An antibody Fv against translation initiation factor IF-3

The surface that the binder covered was built around a helix rich in charged side chains, with a short strand and several loops beside it. It belonged to translation initiation factor IF-3 from Actinomycetota, and the binder was an antibody Fv. Every structure and binding outcome described here came from computation, and none was measured.

The target sequence: MNDRIRAREVRLIGPEGEQIGIKPLPEALLMAREQGLDLVEVAAKSNPPVCRVMDYGKYKYEAAQRDKESRKKATHVTVKEMKYRPKIGIGDFNTKTSKVEAFLLDGNKVKVTIMFRGREMQHPELGRNILERVAEAVVHAGAVEVYPKQDGRNMIMVLGPDKKAQAAWRAEQEAAAEAAAAVEAAEAEAAKAAEKPVEATPAEATPAEATQD

The starting design: VH: DVQLQESGPSLVKPSQTLSLTCSVTGDSIRRQFWSWIRKFPGNRLEYMGYVYNSEYTLYNPSLKSRISITRDTSKNQYYLDLNSVTTEDTATYYCANRNSHYWGQGTLVTVSA VL: DIVLTQSPATLSVTPGNSVSLSCRASQSVDEDVHWYQQKSHESPRLLIKYANQRESGIPSRFRGRGRGTRFRLSINSVETEDFGMYFCQQDYGTLLTFGGGTKLEIK

Predicted structure:
Amino acid sequence: MNDRIRAREVRLIGPEGEQIGIKPLPEALLMAREQGLDLVEVAAKSNPPVCRVMDYGKYKYEAAQRDKESRKKATHVTVKEMKYRPKIGIGDFNTKTSKVEAFLLDGNKVKVTIMFRGREMQHPELGRNILERVAEAVVHAGAVEVYPKQDGRNMIMVLGPDKKAQAAWRAEQEAAAEAAAAVEAAEAEAAKAAEKPVEATPAEATPAEATQD
Amino acid sequence: DVQLQESGPSLVKPSQTLSLTCSVTGDSIRRQFWSWIRKFPGNRLEYMGYVYNSEYTLYNPSLKSRISITRDTSKNQYYLDLNSVTTEDTATYYCANRNSHYWGQGTLVTVSA
Amino acid sequence: DIVLTQSPATLSVTPGNSVSLSCRASQSVDEDVHWYQQKSHESPRLLIKYANQRESGIPSRFRGRGRGTRFRLSINSVETEDFGMYFCQQDYGTLLTFGGGTKLEIK
Repeated sequence: MNDRIRAREVRLIGPEGEQIGIKPLPEALLMAREQGLDLVEVAAKSNPPVCRVMDYGKYKYEAAQRDKESRKKATHVTVKEMKYRPKIGIGDFNTKTSKVEAFLLDGNKVKVTIMFRGREMQHPELGRNILERVAEAVVHAGAVEVYPKQDGRNMIMVLGPDKKAQAAWRAEQEAAAEAAAAVEAAEAEAAKAAEKPVEATPAEATPAEATQD
Repeated sequence: DVQLQESGPSLVKPSQTLSLTCSVTGDSIRRQFWSWIRKFPGNRLEYMGYVYNSEYTLYNPSLKSRISITRDTSKNQYYLDLNSVTTEDTATYYCANRNSHYWGQGTLVTVSA
Repeated sequence: DIVLTQSPATLSVTPGNSVSLSCRASQSVDEDVHWYQQKSHESPRLLIKYANQRESGIPSRFRGRGRGTRFRLSINSVETEDFGMYFCQQDYGTLLTFGGGTKLEIK
């Protein structure tokens, strides 16, 4: 780029792709400078090297954006699995469901599996209820792609990540945090104002046993 | 904010079909389970059923031969159809999501000759 | 069907006093009981989920407890805005069911 180019002549390409021709390096640099642009080697192994006049900052930004988009398209969605029992307690449910949420926020699909044993298979509704609760609990992170279906001794649901829902949820959480901070600030100001009228004598308050009765 | 609004007739004759619409704003209906709940005179609540899509619904067994809950994702609406109504179906009808976090305001439907 | 029985049917209380509402299930529903408030001419409002988890924005004077077949909703220092109907609901079984309700009214 610019002063780092080490050739006496270059094949010069204009900012709009026009073929300008073979030019001495000083002349090519001057042409780029006069337009407020950079001189960039696009084919350094050529003889003479091929150089183009361009906004290198814009080019680099656009190249980074194309590479970012290409990596997104090339990334395979990973399917994680989370297993539940039909008689899961609320504590374990919350723990496992938080992991499902985390997988969805990371861009993974989640296969949610209810494992039935023995007589539990006579009560498929218990498994379906759990899967529906999981879907509802993570509605801000994902959506049902495959609704609950029995598959042998298992009942299976698939959740997919939902980036639009995630963005909306983050915005709502930020707004709620700002509102809570405003309330705390208002309460602190009210407490400060109440401190200034200090003529109250709280040490003369009625003993607690009088209110206990 | 997700908002639900019931609409439909306030008076239905016995033996007719009661048809109600729930209009949802603030989110897409395709991502949740959507339900109908009714409150009888005397304050008894009955869960009628829910829909996810045409292949995934659950209906109260006491209503199963008469009830249909459907949706139209292009209008962001879902519907209740209750066939062969009697005076016992007089109630305030609510739309709500399945976990009952969001409720509509309710619509009173009277079944009377 | 899982039957939820609420008692009492009506509870009269002076504002500032505390009350406790009962919900009994016909079979174990583990922790899968939820509590709703409905004031006159309003929609039901979820207060407590999974027996004891208070919803966002619900005052701390509302507290739930219970497991299995017996559940309670407590309201410490009842305020005038608290009068209305209270329902418990279970979603443990296939069919979601509600209790018959308790009317909380001013004494």

Binder residues carry H: for the heavy chain or L: for the light chain, and target residues carry no prefix. Numbering is sequential along each chain and follows no antibody scheme. In each round, a script made one or two swaps in the best design so far, the incumbent, and the variant was compared with it.

Round 1. For this binder, swapping L:Asp91 to Ser in CDR-L3 was predicted to help binding. The aspartate had formed a salt bridge with Arg133 and backbone hydrogen bonds to Asn129 and Arg133. Serine kept only the bond to Asn129. Nearby, L:Asp32 lost its own bridge to Arg133, L:Gly93 lost its bond to Asn129, and L:Gln53 replaced L:Tyr50 against Ile90. Farther off, H:Arg31 gained contact with Ala165. So many losses did not readily explain an improvement, although burying a small neutral side chain may have cost less than burying a charge. The serine variant became the incumbent.

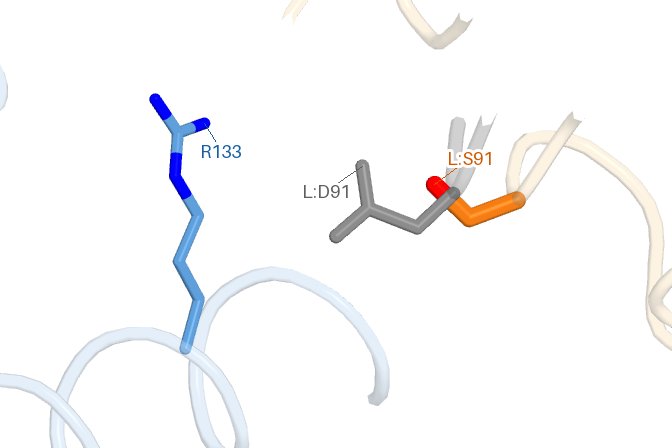
L:Asp91 to Ser beside Arg133, with the old side chain in gray, the new one in orange and the target in blue. Dashes in these pictures mark polar contacts in a single prediction; the text follows the consensus of the predictions, so the two can differ.

Round 2. Swapping H:Phe33 to Lys together with H:Tyr50 to Lys yielded a binder predicted to grip the target far less firmly than the incumbent. The phenylalanine, in CDR-H1, had rested on Glu132 and Glu136. The tyrosine, in CDR-H2, had lain against Glu132 and hydrogen-bonded to it and to Arg128. Lysines might seem natural partners for glutamates, yet the variant could not be placed reliably on the target. Flexible charged chains probably made poor substitutes for the rings, though the blame could not be divided between them. The pair was dropped.

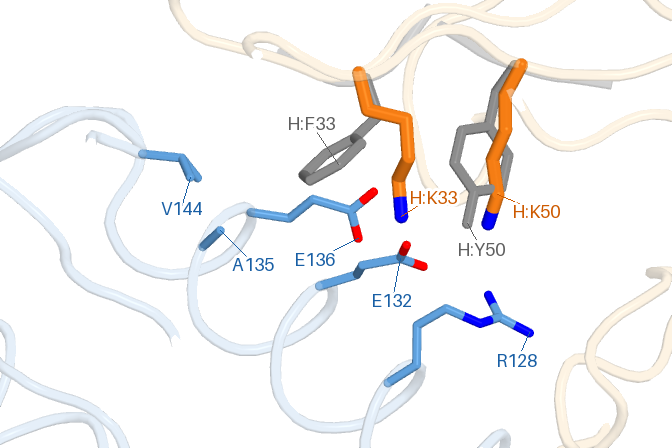
H:Phe33 to Lys and H:Tyr50 to Lys, laid onto the earlier pose near Arg128, Glu132 and Glu136.

Round 3. The predicted consequence of swapping L:Tyr50 to Gln was preserved binding. This CDR-L2 tyrosine had leaned on Arg133, whereas the glutamine settled against Ile90. One contact was traded for another, which suggested that the position did not need an aromatic ring. With nothing gained, the incumbent kept its tyrosine.

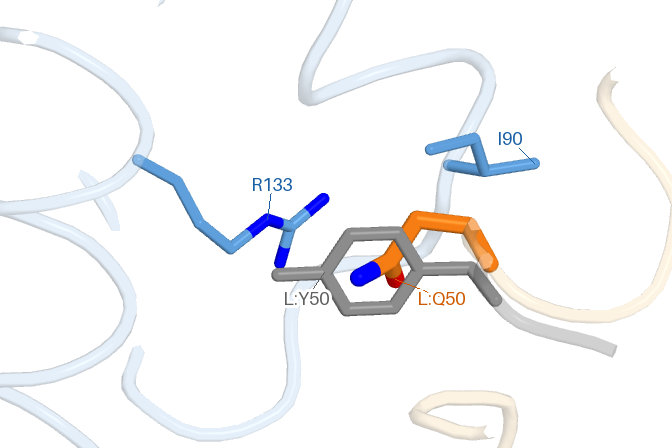
L:Tyr50 to Gln, shown with Ile90 and Arg133.

Round 4. Swapping H:Tyr50 to Trp and H:Tyr52 to His left the design a far weaker binder in the prediction. H:Tyr50 had bonded to Arg128 and Glu132 on the helix, while H:Tyr52, in the same loop, had touched Val144 on the strand and bonded to its backbone. No trustworthy pose emerged for the variant. Both replacements were aromatic, but tryptophan is bulkier, histidine is shorter, and neither has a hydroxyl. A ring alone was apparently not enough at one or both positions, and the swaps were discarded.

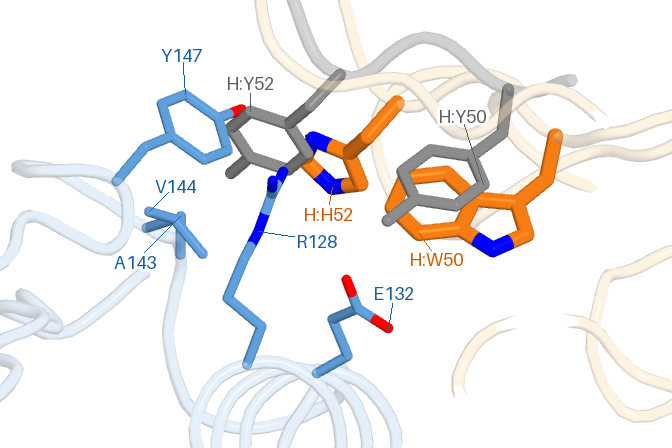
H:Tyr50 to Trp and H:Tyr52 to His, with Arg128, Glu132, Val144 and Tyr147.

Round 5. When H:Tyr50 to Asn and L:Tyr92 to Leu were modeled together, the complex was greatly destabilized. L:Tyr92, in CDR-L3, had covered Leu126 and bonded through its backbone to Asn129. The variant had no dependable pose in which to inspect new contacts. Leucine could in principle have kept that backbone bond, while asparagine was probably too short to reach the partners of H:Tyr50. That cast suspicion on the heavy-chain swap without clearing the other, and neither was kept.

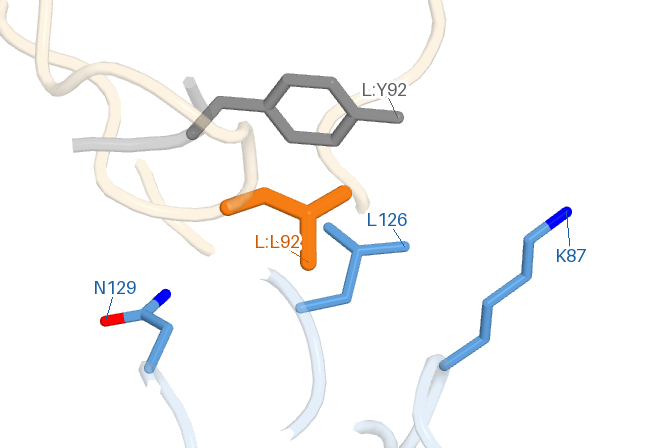
L:Tyr92 to Leu, shown with Lys87, Leu126 and Asn129.

Round 6. Binding was next examined for H:Arg31 to Leu, and the computed result was a large loss relative to the incumbent. This CDR-H1 arginine had hydrogen-bonded to the backbone of Val139, lain against Ala143, Asp162 and Ala165, and formed a salt bridge with Asp162. With leucine, the binding arrangement became uncertain. A shorter, purely hydrophobic side chain could supply neither the bond nor the charge, which probably accounted for the loss. The arginine stayed.

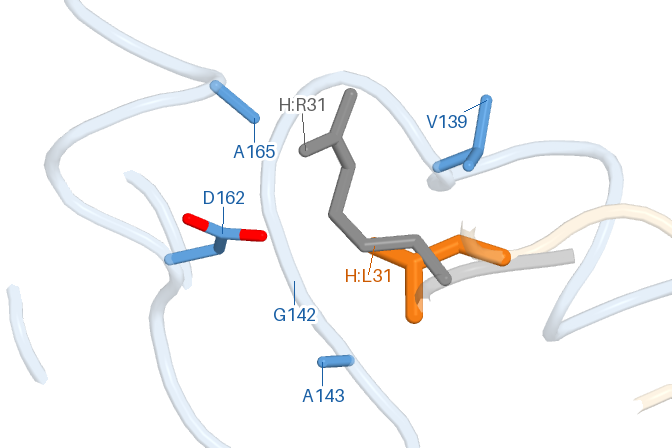
H:Arg31 to Leu among Val139, Ala143, Asp162 and Ala165.

Round 7. For this binder, H:Tyr52 to Leu combined with L:Ser91 to Asp was predicted to be about binding-neutral. Leucine still touched Val144 but gave up the hydrogen bond to its backbone. The returning aspartate restored the light chain's salt bridges to Arg133, along with the earlier contacts of L:Tyr50 and L:Gly93, while H:Arg31 left Ala143 and L:Gln53 left Ile90. The effects of the two swaps could not be separated, but the bond from H:Tyr52 was evidently dispensable in this combination. The incumbent remained in place.

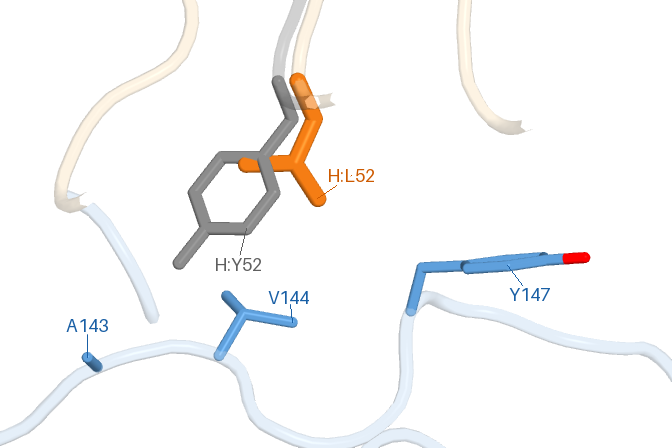
H:Tyr52 to Leu beside Ala143, Val144 and Tyr147.

Round 8. Swapping H:Glu55 to Trp yielded a binder expected to hold the target much less firmly. The glutamate, in CDR-H2, had rested against Tyr147 and hydrogen-bonded to it. Tryptophan might have stacked on that tyrosine, but the model found no convincing placement for the variant. The large ring may have crowded the site, besides removing a hydrogen-bond acceptor, and it was not adopted.

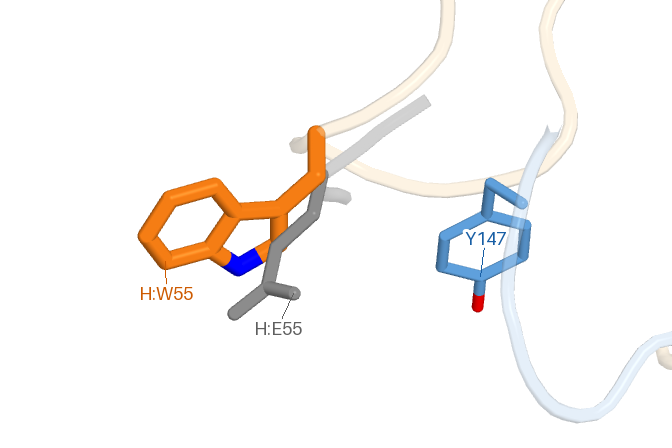
H:Glu55 to Trp next to Tyr147.

Round 9. The predicted consequence of H:Asn53 to Asp together with L:Thr94 to Leu was strengthened binding. In CDR-H2, the asparagine had only grazed Tyr147, whereas aspartate sat against it and took over the hydrogen bonding from H:Glu55. In CDR-L3, the threonine had just brushed Glu125 and Arg128, whereas leucine lay against both and against Asn129. Long charged side chains have nonpolar stems, which plausibly suited the leucine.

Around them, H:Tyr52 reached Tyr147, the backbone of H:Thr57 bonded to Arg128, and H:Arg98 bonded to Asn129, although L:Gln53 lost Ile90. Either swap or both could have produced the gain, and they went forward together in the new incumbent.

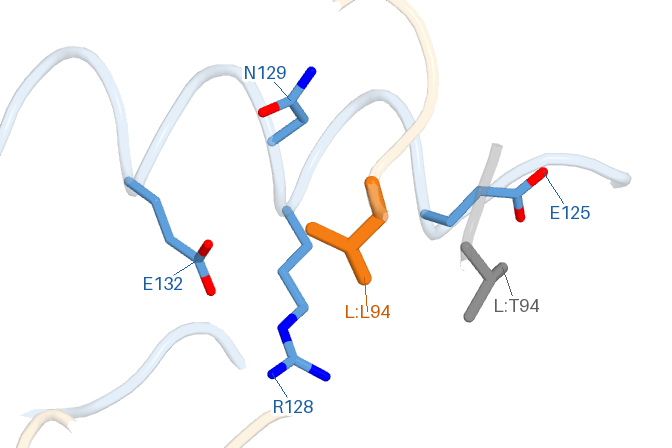
L:Thr94 to Leu, shown with Glu125, Arg128, Asn129 and Glu132.

Round 10. Swapping L:Gly93 to Asn left the design an about equally good binder in the model. This CDR-L3 glycine had made only glancing contact with Asn129, and the asparagine merely skimmed Leu126 and Asn129. H:Arg31 also lost its close fit against Ala143 and Asp162. There seemed to be room for a side chain here but little for it to do, and the glycine was retained.

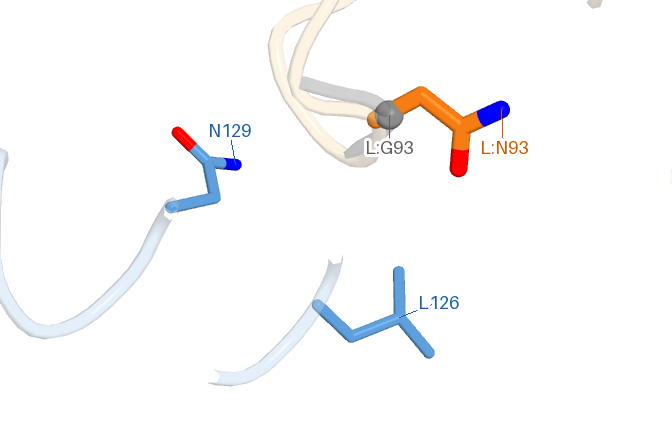
L:Gly93 to Asn near Leu126 and Asn129.

Round 11. When H:Tyr50 to Asp was modeled, the complex was severely destabilized, and no credible pose remained. The swap removed the ring lying on Glu132 and the hydroxyl bonding to Arg128 and Glu132, and it probably brought a negative charge close to that glutamate. Made alone, it showed that a change here could be enough to undo the predicted complex. Since the variants carrying lysine, tryptophan or asparagine had also fared badly, the likely requirement was tyrosine's particular shape and reach. The incumbent was unchanged.

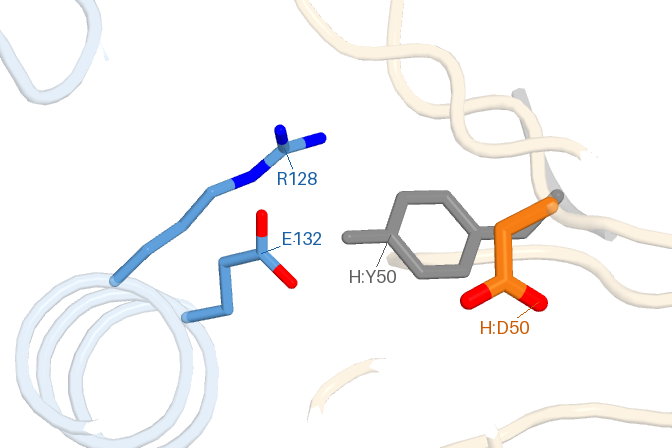
H:Tyr50 to Asp, laid onto the earlier pose beside Arg128 and Glu132.

Round 12. Binding was examined for H:Ile29 to Asn, and the computed result was a gain over the incumbent. Neither side chain at this CDR-H1 position made steady contact with the target, but the pose shifted. The neighboring H:Arg30 came to rest on Val139 and His140 and formed a salt bridge with Glu172. In exchange, H:Arg31 drew away from Asp162 and Ala165, and H:Phe33 from Glu136. The benefit therefore seemed indirect, perhaps because replacing a hydrophobic residue let the loop settle differently. This variant became the incumbent.

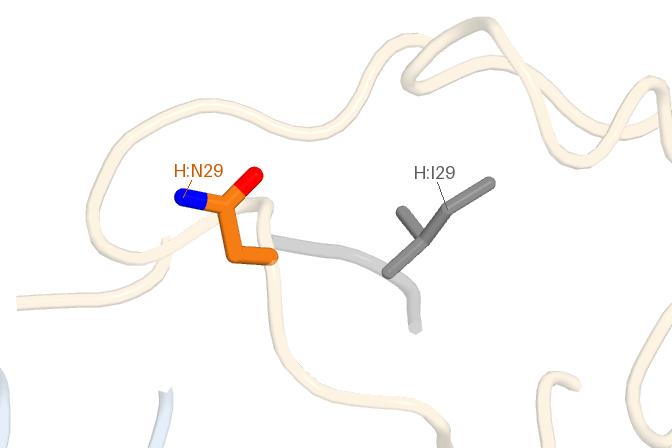
H:Ile29 to Asn, with the old binder laid onto the new pose and no target residue close enough to be drawn.

Round 13. For this binder, H:Arg31 to His was predicted to hinder binding. In the shifted pose, the arginine had touched Ala143 and hydrogen-bonded to the backbone of Val144. Histidine kept the first contact but lost the bond, presumably for lack of reach. H:Phe33 picked up Ala135, but H:Arg30 lost Val139, His140 and Glu172 and ended up near the like charge of Lys164. The damage thus appeared to spread along the loop, and the swap was rejected.

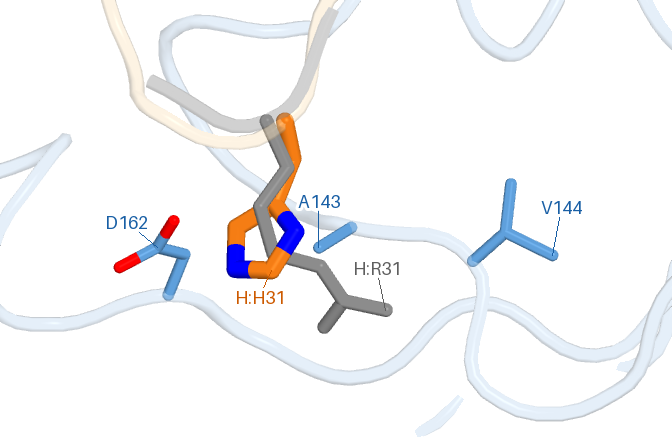
H:Arg31 to His, shown with Ala143, Val144 and Asp162.

Round 14. Swapping H:Arg98 to Lys yielded a binder with a far weaker predicted grip. From CDR-H3, the arginine had lain across Glu132 and Glu136, formed salt bridges with both, hydrogen-bonded to Asn129 and bonded through its backbone to Glu136. Lysine preserved the charge, yet the model could no longer position the binder with confidence. Arginine's broad, flat guanidinium group can donate hydrogen bonds in several directions, which lysine's compact amine probably could not match. The arginine was kept.

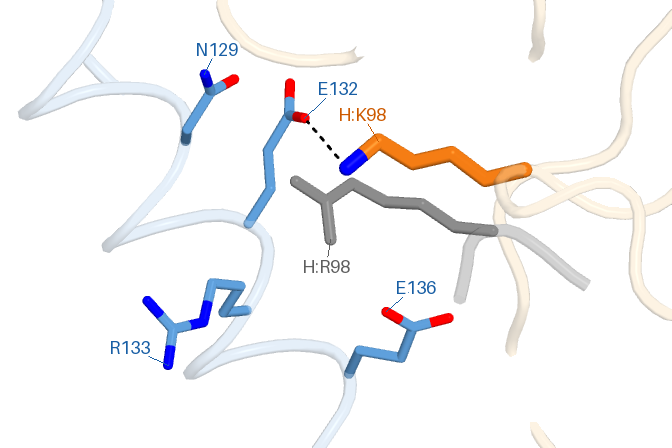
H:Arg98 to Lys facing Asn129, Glu132, Arg133 and Glu136.

Round 15. The computed consequence of H:Arg98 to Leu together with L:Gly93 to Arg was greatly weakened binding. Leucine had no means of pairing with Glu132 and Glu136, and the new arginine replaced a glycine whose backbone by then bonded to Asn129. The resulting pose was too uncertain to interpret. Given the lysine result, losing H:Arg98 could have been sufficient, so little was learned about the light-chain swap. Both were set aside.

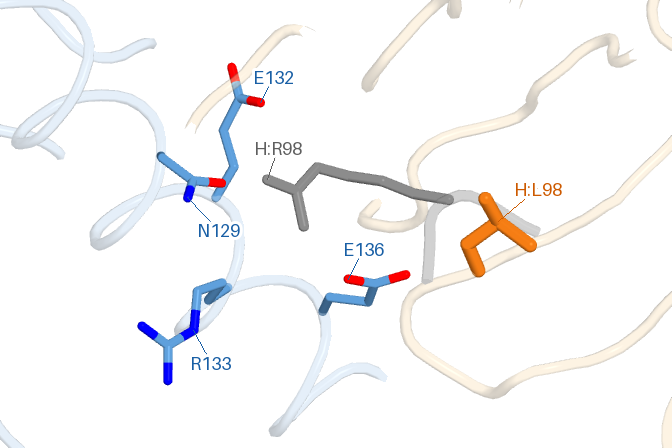
H:Arg98 to Leu, laid onto the earlier pose near Asn129, Glu132, Arg133 and Glu136.

Round 16. Swapping H:Arg31 to Val left the design a much weaker binder in the prediction. Valine lost the arginine's hold on Ala143 and Val144 and only grazed Val139. H:Phe33 regained Glu136, but H:Arg30 slipped off His140, H:Glu55 off Tyr147, and H:Arg98 out of its close fit against Glu132. Taken with leucine and histidine, this suggested that the position needed both length and a hydrogen-bond donor. The incumbent stood.

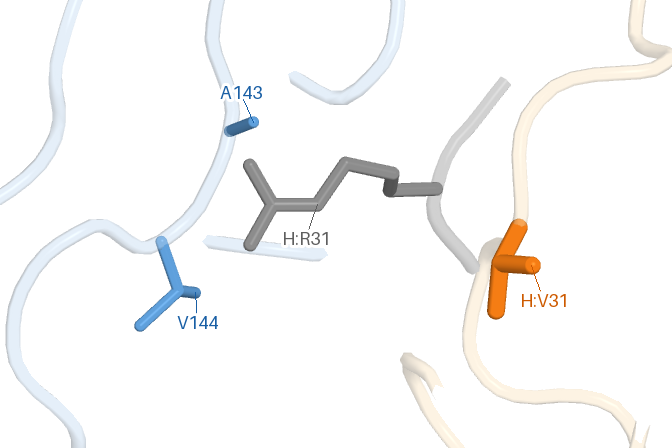
H:Arg31 to Val beside Ala143 and Val144.

Round 17. When H:Tyr52 to His and H:Arg98 to Ser were modeled together, the complex was heavily destabilized and had no well-defined pose. The tyrosine had touched Val144 and Tyr147 and bonded to the Val144 backbone, while the arginine had linked Asn129, Glu132 and Glu136. Serine, short and uncharged, was the likelier cause, since even lysine had been inadequate there. Histidine at H:52 was never tested alone, so its own effect stayed unknown. Neither swap was carried forward.

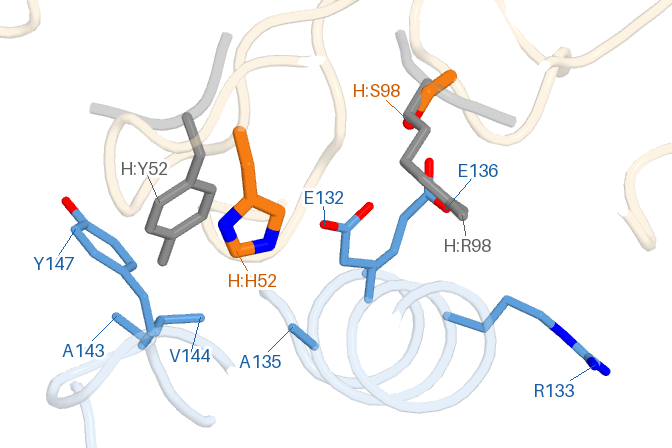
H:Arg98 to Ser and H:Tyr52 to His, laid onto the earlier pose near Glu132, Glu136, Val144 and Tyr147.

The best design overall came from round 12 and carried L:Asp91 to Ser, H:Asn53 to Asp, L:Thr94 to Leu and H:Ile29 to Asn. Its predicted binding was far better than that of the start, and its interface was modeled with confidence.

The final design: VH: DVQLQESGPSLVKPSQTLSLTCSVTGDSNRRQFWSWIRKFPGNRLEYMGYVYDSEYTLYNPSLKSRISITRDTSKNQYYLDLNSVTTEDTATYYCANRNSHYWGQGTLVTVSA VL: DIVLTQSPATLSVTPGNSVSLSCRASQSVDEDVHWYQQKSHESPRLLIKYANQRESGIPSRFRGRGRGTRFRLSINSVETEDFGMYFCQQSYGLLLTFGGGTKLEIK

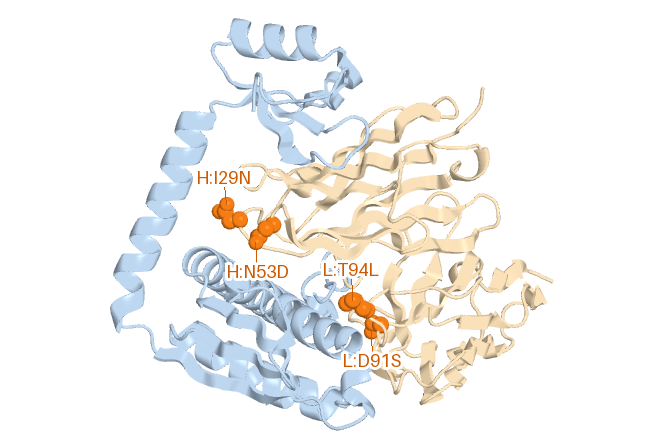
The whole final complex, with the target in pale blue, the binder in pale orange and the side chains that differ from the start as orange spheres.

What, then, did this target want from a binder? On the central helix, the predictions favored arginine at H:98, spanning Asn129, Glu132 and Glu136, and tyrosine at H:50, lying on and bonding to Glu132. H:Phe33 and H:Tyr56 added rings around the same glutamate, though neither was tested alone. At the strand, they favored the long hydrogen-bond donor H:Arg31, with H:Tyr52 close by, where leucine was tolerated in one combination.

Toward the edges, the predictions favored a small neutral serine at L:91, and the pairing of an acceptor for Tyr147 at H:53 with a hydrophobic leucine at L:94. They also favored asparagine at H:29, which accompanied the move of H:Arg30 onto Val139, His140 and Glu172. Glutamine at L:50 and asparagine at L:93 made little difference. The changes they argued against were shortening H:Arg31, replacing H:Tyr50, putting a bulky ring at H:55, and treating lysine as a stand-in for H:Arg98.